# Mutating a minibinder against a DUF952 domain-containing protein

## The starting design and how it sat

The starting design was an 81-residue minibinder directed at a DUF952 domain-containing protein from Saccharomycetales.

Target sequence: MVLYKILNEAPAEAAKDGSVPASTVLPLTPLDAKDGFIHLSTGDQLEGTLNAFFSDSTSVVLLYIDAPNSKESPILEGKTGNRPDSIIKWDWVESRKTYFAHIYGNLTNGDITKVVSITKSGARWENLDL

Starting binder sequence: MTPRERALRALERALAENPDPNDEKLYDDGDWAVYRVEQNGRLLYLVIQYAADGKGADYAAVFEPYRDASGRLRFRRSAFQ

Predicted starting complex, target first:
């Protein structure tokens, strides 16, 4: 399945033009650092998360991350294969009444398959072209 | 008021009420929390609106401080969110 990291801007570490080694660790956002895990979204969760946390942004960047169809699974799609201590756990989020995927550990350049900018078409995030 | 405007108001209140800005947690009124964060040598502020159950966040934003042309402290949304 595809999971998404939403960022206001792509960090240099996320570049997919061959200039960044696959083992390069992405910087944590302040929220991810505070919480101790990286927040991810499914495709179906993107609209809700964008409108809740990115309502004042006109564009964002999505990092595409391939993950197994499992509530708890390691991130094994890194090009280096050196991430045995980075796992995806699905945690209950009470305000959303569903499970969200969180990475416990690092996200590296090699875990990212695609980087795409998306733009808000109106007053709300809707009709996302994924 | 938009969530961004409410977050900025909480940030401004946190800074006005906290005489020691070196603390990590600057403000918490049970609805909003404000944290001082340093990332890559840059000072940032993480502002969180708590979810109704007091666990997790209904809103979060990261702000970067700057001085406008008149020298007034202002905040803009950080690229590091």
């Amino acid at each position: 399945m595809v999971l998404y990291k939403i960022l206001n801007e792509a960090p240099a570490e996320a570049a997919k033009d061959g200039s960044v080694p696959a083992s390069t660790v992405l910087p944590l956002t302040p929220l991810d650092a505070k919480d101790g895990f990286i927040h991810l979204s499914t495709g179906d969760q993107l609209e809700g998360t964008l409108n809740a946390f990115f309502s004042d942004s006109t564009s964002v960047v999505l990092l595409y991350i391939d993950a197994p169809n499992s509530k708890e699974s390691p991130i094994l799609e890194g090009k280096t294969g050196n991430r045995p201590d980075s796992i995806i756990k699905w945690d209950w989020v009470e305000s959303r009444k569903t499970y969200f995927a969180h990475i416990y550990g690092n996200l590296t350049n090699g875990d990212i398959t695609k980087v795409v900018s998306i733009t808000k078409s109106g007053a709300r995030w809707e009709n996302l072209d994924l | 008021m938009t969530p961004r405007e409410r977050a900025l108001r909480a940030l401004e209140r946190a800074l006005a009420e906290n005489p020691d800005p070196n603390d990590e947690k600057l403000y918490d009124d049970g609805d909003w929390a404000v944290y001082r964060v340093e990332q890559n040598g840059r000072l940032l502020y993480l502002v969180i609106q708590y979810a109704a159950d007091g666990k997790g966040a209904d809103y979060a934003a990261v702000f970067e401080p700057y001085r406008d042309a008149s020298g007034r402290l202002r905040f803009r949304r950080s690229a590091f969110q």

Nothing here was measured: every structure and every effect on binding is a computed prediction.

The binder laid its β-sheet across a target helix bearing P30, L31 and K34. Binder V37 and V62 rested on P30, Y35 and I48 on K34, and L46 on all three. Binder A60 reached target L31 and F53, while binder Q39 hydrogen-bonded to the backbone of target L28.

Around this patch, binder R4 and R77 formed salt bridges with target D56, and binder Y59 and D53 met target A52 and E94, respectively. In the binder's tail, S78 and Q81 hydrogen-bonded through their backbones to target N8, and A79 lay against target E9.

Each step below mutated the template, meaning the best design up to that point, and was compared with it.

## Step 1: Y35→R + V37→P + L46→R + Q81→N

With Y35→R + V37→P + L46→R + Q81→N, predicted affinity was far lower. No reliable pose emerged, so explanations rest on the old contacts. Binder positions 35 and 46 had touched target K34, where arginines could be repelled, and proline at 37 removed a backbone NH from a strand. Q81 had bonded to target N8 through its backbone, which asparagine could in principle also do.

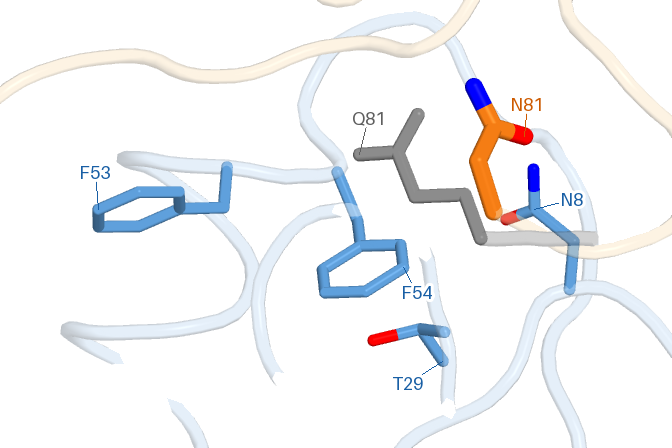
Binder Q81→N, laid onto the earlier pose near target N8, T29, F53 and F54, with the old side chain gray, the new one orange and target residues blue. These views use one predicted model apiece and draw its polar contacts as dashes; the description keeps to bonds found in a majority of the models.

## Step 2: V37→I + L43→T + F63→L + F75→Y

V37→I + L43→T + F63→L + F75→Y was predicted to diminish binding greatly, and the complex could not be modelled with confidence. Only V37 had held a steady contact, with target P30. The other mutations may have disturbed the binder's own sheet, but their effects could not be separated.

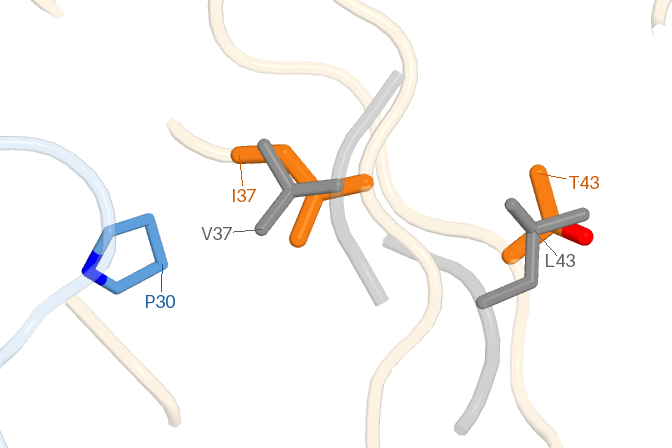
Binder V37→I and L43→T, shown with target P30.

## Step 3: Q39→L + L44→Q + A51→S + A79→D

Predicted affinity for Q39→L + L44→Q + A51→S + A79→D was much lower, again without a dependable pose. Leucine could not make the hydrogen bond from binder Q39 to target L28, and aspartate at 79 put a negative charge where alanine had met target E9. Binder L44 had only grazed target P30, and A51 had no stable contact.

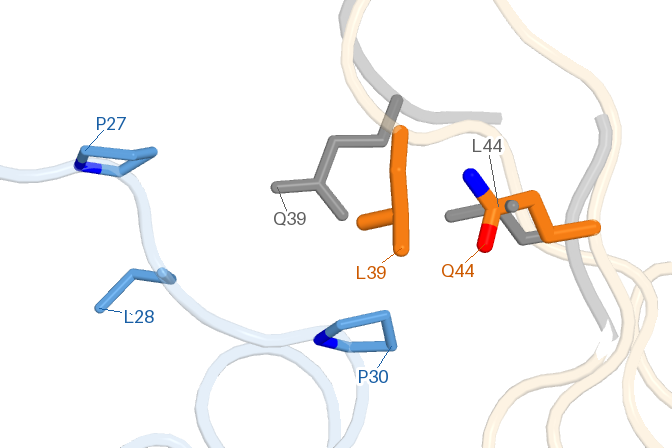
Binder Q39→L and L44→Q, superimposed on the earlier pose beside target P27, L28 and P30.

## Step 4: A57→D + A60→V + V62→T + S78→K

For A57→D + A60→V + V62→T + S78→K, predicted affinity was far lower, and the binder's placement became uncertain. Valine at 60 may have crowded target L31 and F53, while threonine at 62 brought a hydroxyl to the nonpolar ring of target P30. Binder A57 had merely brushed target F53, and S78 had bonded through its backbone.

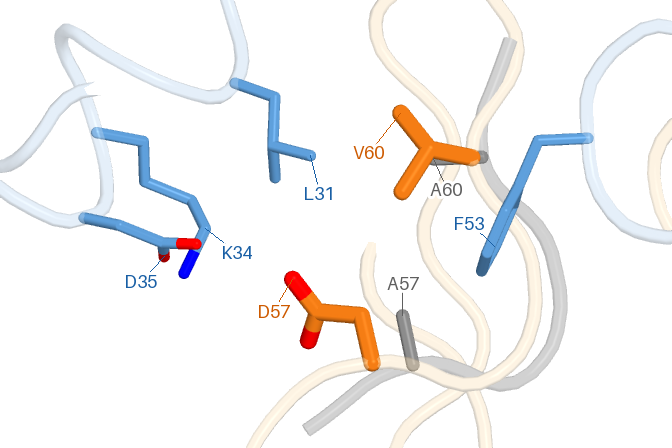
Binder A60→V and A57→D with target L31, K34, D35 and F53.

## Step 5: F80→Y

F80→Y was predicted to boost binding. Both rings made only glancing contact with target T29 and P30, so the new hydroxyl offered no direct explanation. Elsewhere, binder R77 gained a hydrogen bond to target N8 as S78 lost one, and binder L46 slipped off target P30. The tail may have settled differently. Y80 entered the template.

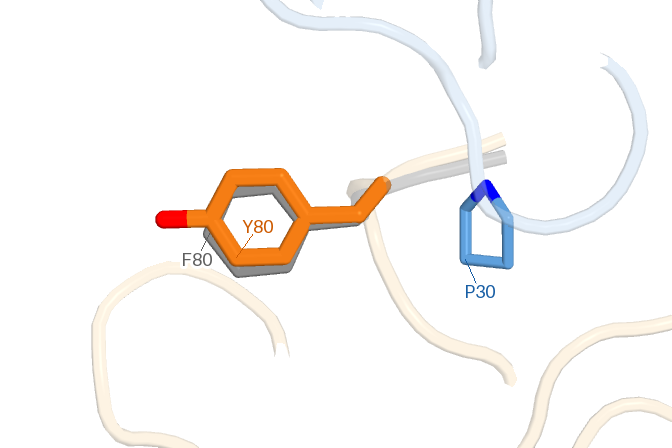
Binder F80→Y near target P30.

## Step 6: Q39→M

With Q39→M, predicted affinity was lower. On strand 2, glutamine had bonded to the backbone of target L28 and rested on P30; methionine gave up that bond and lay on T29 and P30. The tail also shifted: binder S78 replaced R77 in bonding to target N8, and Q81 reached target F53 and F54. In this template, the new contacts apparently did not repay those lost.

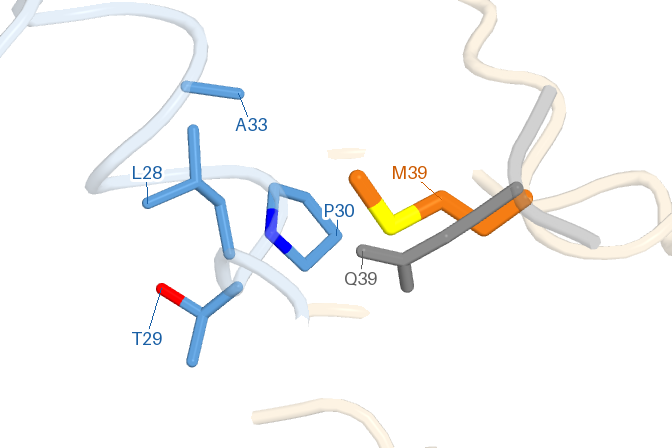
Binder Q39→M with target L28, T29, P30 and A33.

## Step 7: V37→I

V37→I was predicted to diminish binding. Isoleucine sat on target P30 just as valine had, so its extra carbon found no new partner. Binder R77 lost its hydrogen bond to target N8, but the local contacts did not explain the result.

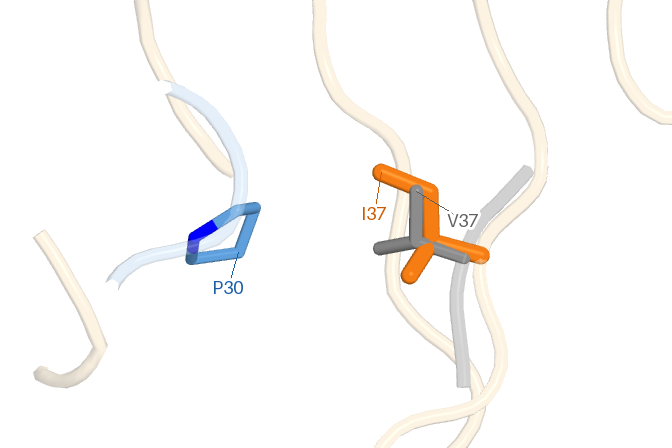
Binder V37→I against target P30.

## Step 8: N22→R + N40→R + Q49→R + R77→K

Predicted affinity for N22→R + N40→R + Q49→R + R77→K was higher. Binder loop position 40, previously without a steady partner, now formed a salt bridge with target E13 and lay against P27. K77 kept the salt bridge to target D56 and a hydrogen bond to S57, but dropped arginine's bonds to N8 and F53. Binder L46 returned to target P30, while R22 and R49 made no lasting contact.

Added positive charge may have suited the acidic residues bordering the site, though no mutation could be credited individually. All four were carried forward.

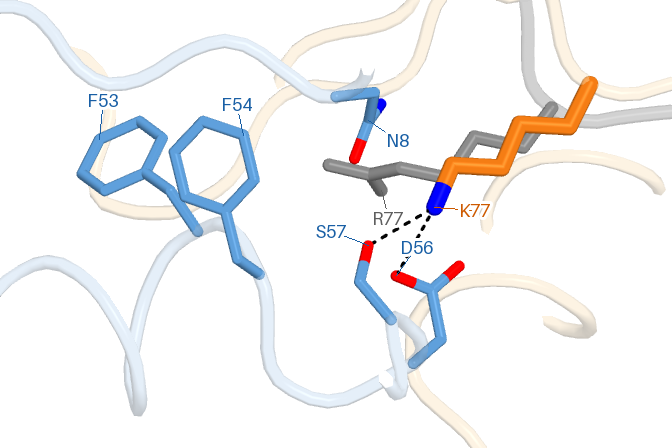
Binder R77→K with target N8, F53, F54, D56 and S57.

## Step 9: R4→E + Q39→R + I48→V + Y80→F

R4→E + Q39→R + I48→V + Y80→F was predicted to diminish binding sharply and yielded no trustworthy pose. Glutamate on the binder's first helix replaced a salt bridge to target D56 with likely repulsion. Arginine at 39 brought charge toward target L28 and P30, valine shortened the side chain facing target K34, and Y80→F undid step 5.

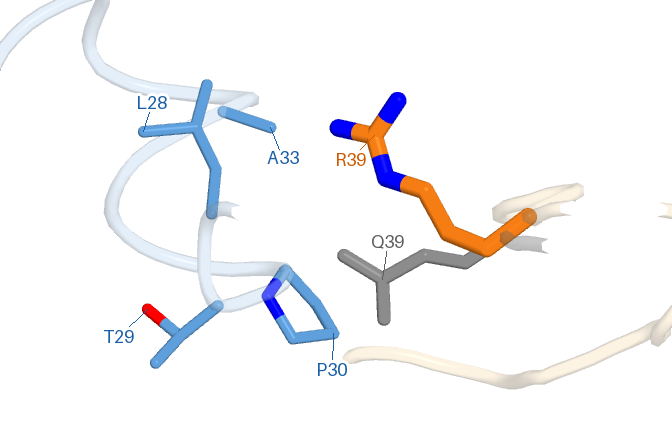
Binder Q39→R, overlaid on the earlier pose with target L28, T29, P30 and A33.

## Step 10: P3→N + E24→D + V37→I + Q39→M

P3→N + E24→D + V37→I + Q39→M was predicted to boost binding. Binder M39 traded the hydrogen bond for packing along target L28, T29 and P30, and I37 stayed on P30. Binder Q81 gained a hydrogen bond to the backbone of target F53 and contact with F54, while K77 lost its bond to target S57. Neither N3 nor D24 held a steady contact.

V37→I and Q39→M had each lowered predicted affinity alone, in an earlier template. These strand neighbours may have fitted better together, or the other mutations may have made the difference. All four joined the template.

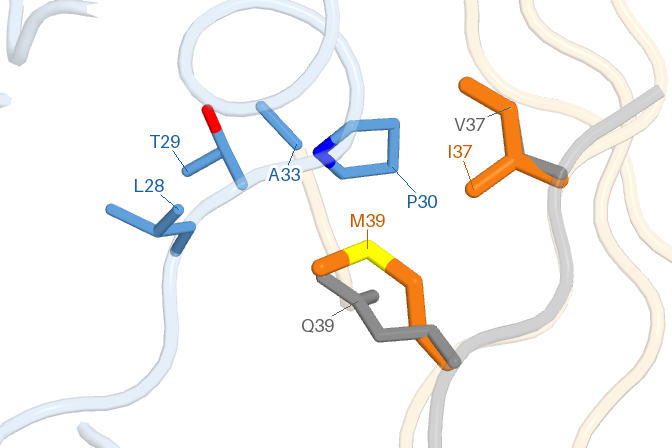
Binder Q39→M and V37→I with target L28, T29, P30 and A33.

## Step 11: R40→Y + I48→E + A51→H + A79→K

For R40→Y + I48→E + A51→H + A79→K, predicted affinity was lower. Binder Y40 exchanged the salt bridge with target E13 for a hydrogen bond to the L28 backbone. Binder K79 paired with target E9, and H51 settled on target S95. Binder E48 paired with target K34 but also approached target D35, and L46 lost target P30. Repulsion from D35 may have contributed; new salt bridges did not guarantee a gain.

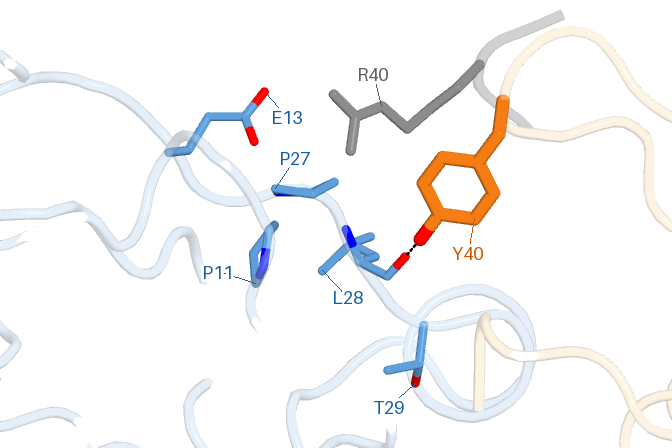
Binder R40→Y with target P11, E13, P27, L28 and T29.

## Step 12: L46→I

L46→I was predicted to diminish binding. Leucine on strand 3 had spanned target P30, L31 and K34, whereas isoleucine, which branches nearer the backbone, missed L31. Binder I37 also left target P30 and R40 lost its salt bridge, although M39 reached target A33 and Y80 reached P30. Leucine's shape probably fitted this helix better.

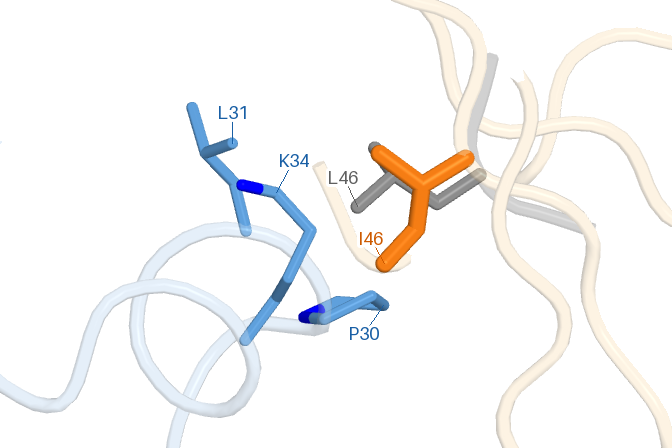
Binder L46→I with target P30, L31 and K34.

## Step 13: R4→Y + I37→V + I48→W + A79→R

Predicted affinity for R4→Y + I37→V + I48→W + A79→R was far lower. Binder Y4, V37 and R79 kept their predecessors' contacts with target D56, P30 and E9, respectively. W48 pressed on target L31 and K34, which isoleucine had by then only skimmed, and binder M39 lost target L28. Tryptophan may have been too bulky, or the charge at 4 missed, but the contacts did not account for so large a drop.

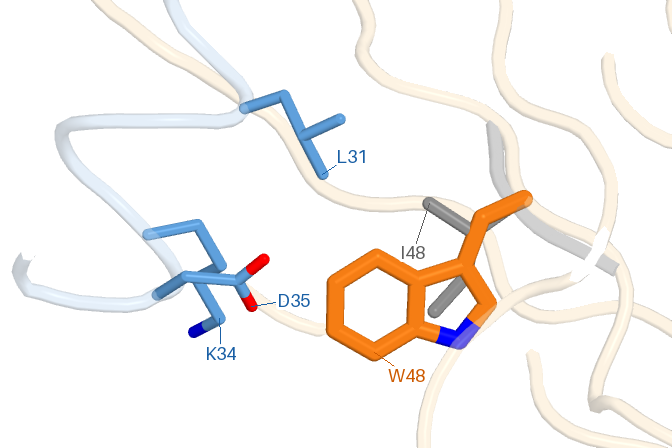
Binder I48→W with target L31, K34 and D35.

## Step 14: R40→Y

R40→Y left predicted affinity about unchanged, and the template kept arginine. Tyrosine stayed on target P27 and replaced the E13 salt bridge with a hydrogen bond to the L28 backbone, while binder M39 gained target A33. This suggested that the loss in step 11 arose from the accompanying mutations.

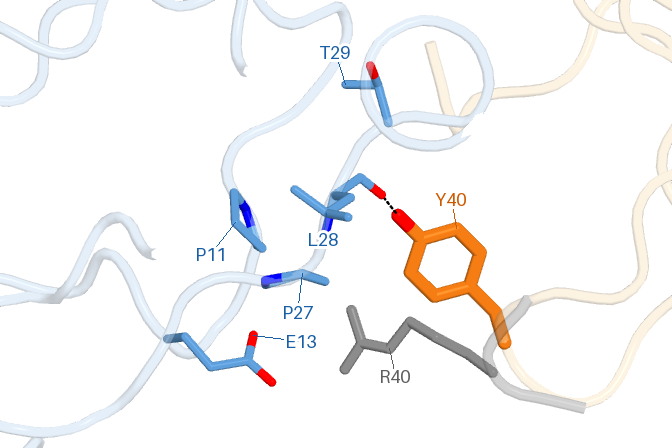
Binder R40→Y among target P11, E13, P27, L28 and T29.

## Step 15: Y35→E + M39→A + V62→I + A79→Q

Y35→E + M39→A + V62→I + A79→Q was predicted to diminish binding severely, leaving no credible pose. Alanine was probably too short to cover target L28, T29 and P30, and glutamate removed the aromatic ring that had rested on target K34. The other mutations enlarged side chains facing target P30 and E9.

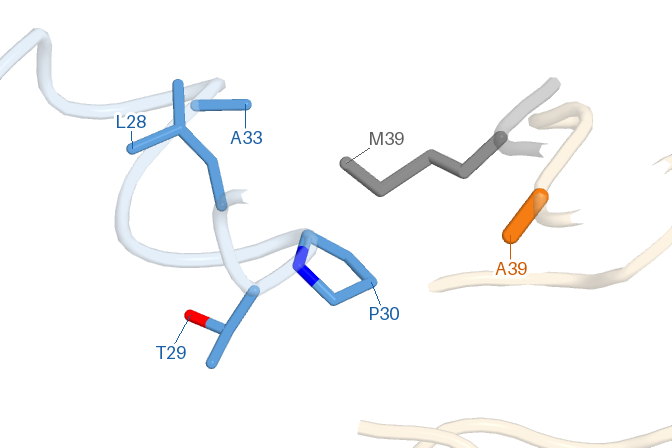
Binder M39→A with target L28, T29, P30 and A33.

## Step 16: I48→A + A51→H + D58→F + Y59→F

With I48→A + A51→H + D58→F + Y59→F, predicted affinity was much lower. Binder A48 lost the light contact with target L31 and K34, while F58 and F59 only skimmed the area around target F53. Binder H51 hydrogen-bonded to target S95, and R4 regained a salt bridge with target D56. These contacts did not explain the drop, which may have involved the binder's own packing.

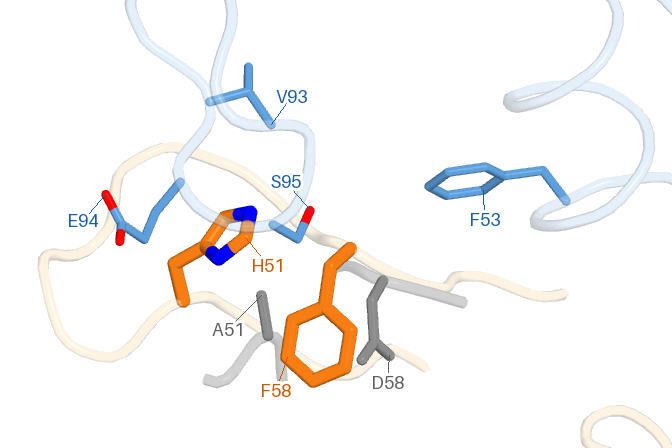
Binder A51→H and D58→F with target F53, V93, E94 and S95.

## Step 17: R4→E + Y35→E + L46→I + I48→V

Predicted affinity for R4→E + Y35→E + L46→I + I48→V was far lower, with no well-defined pose. Binder positions 35, 46 and 48 had all faced target K34, and E4 placed an acid where arginine had met target D56. Only L46→I had been tested alone, and it had lowered predicted affinity then too.

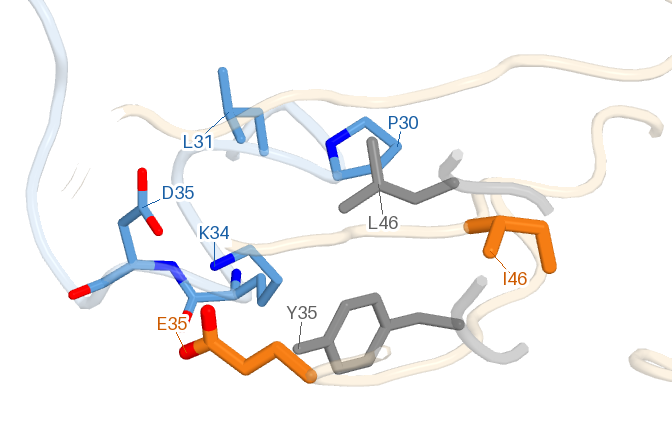
Binder L46→I and Y35→E, placed on the earlier pose with target P30, L31, K34 and D35.

## Step 18: R40→Q

R40→Q was predicted to leave binding much the same, so arginine remained. Glutamine kept the contact with target P27 without the salt bridge to E13. Together with step 14, this implied that the salt bridge contributed little.

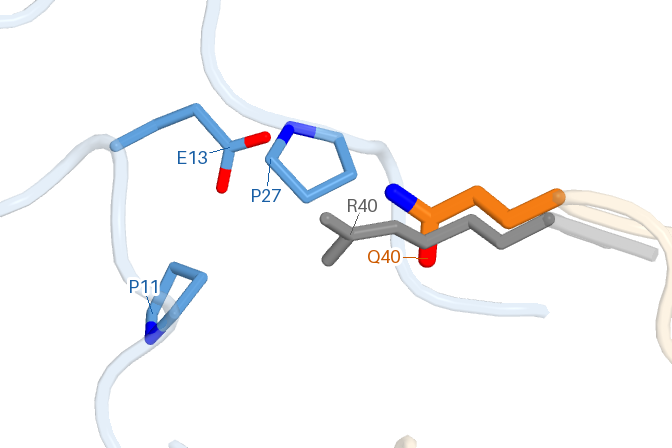
Binder R40→Q with target P11, E13 and P27.

## Step 19: D58→P

D58→P was predicted to diminish binding greatly. Aspartate on strand 4 had hardly touched target A52 and F53; proline rested on F53, while binder L46 lost target P30. Those changes seemed too small to explain the result. Proline restricts the backbone and may have distorted the strand that also carried A60 and V62.

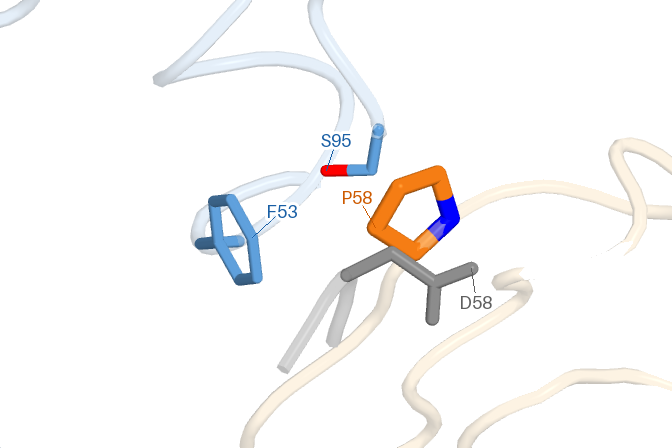
Binder D58→P with target F53 and S95.

## The final design and what the target wants

The best design overall came from step 10, with a confidently modelled interface and far higher predicted affinity than the start. It carried P3→N + N22→R + E24→D + V37→I + Q39→M + N40→R + Q49→R + R77→K + F80→Y.

Final binder sequence: MTNRERALRALERALAENPDPRDDKLYDDGDWAVYRIEMRGRLLYLVIRYAADGKGADYAAVFEPYRDASGRLRFRKSAYQ

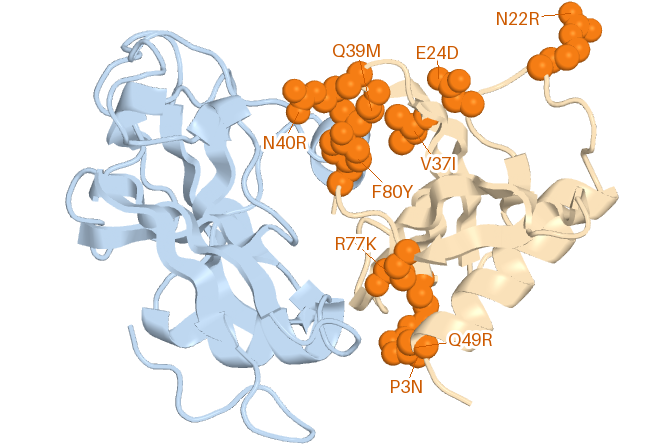
The final complex, with the target pale blue, the binder pale orange and the side chains that differ from the start as orange spheres.

The predictions favored a largely nonpolar sheet face over target P30, L31 and K34. Leucine at binder position 46 spanned this patch and was preferred to isoleucine. Around it, the best design used tyrosine at 35, valine at 62 and a small alanine at 60 against target F53. Isoleucine at 37 and methionine at 39 completed the face, but were favored only in combination and in a later template.

At the rim, binder R4 met target D56, D53 met E94, A79 met E9, and Q81 bonded to N8 and F53. Tyrosine was preferred to phenylalanine at 80. Position 40 accepted arginine, tyrosine or glutamine, each resting on target P27.

The predictions argued most directly against proline at binder position 58. With less certainty, because the mutations came in groups, they disfavored acids at 4 and 35, replacing I48, and introducing charge or proline into the sheet face. Extra salt bridges at the rim were no reliable route to higher predicted affinity; the models favored keeping the close fit around target P30.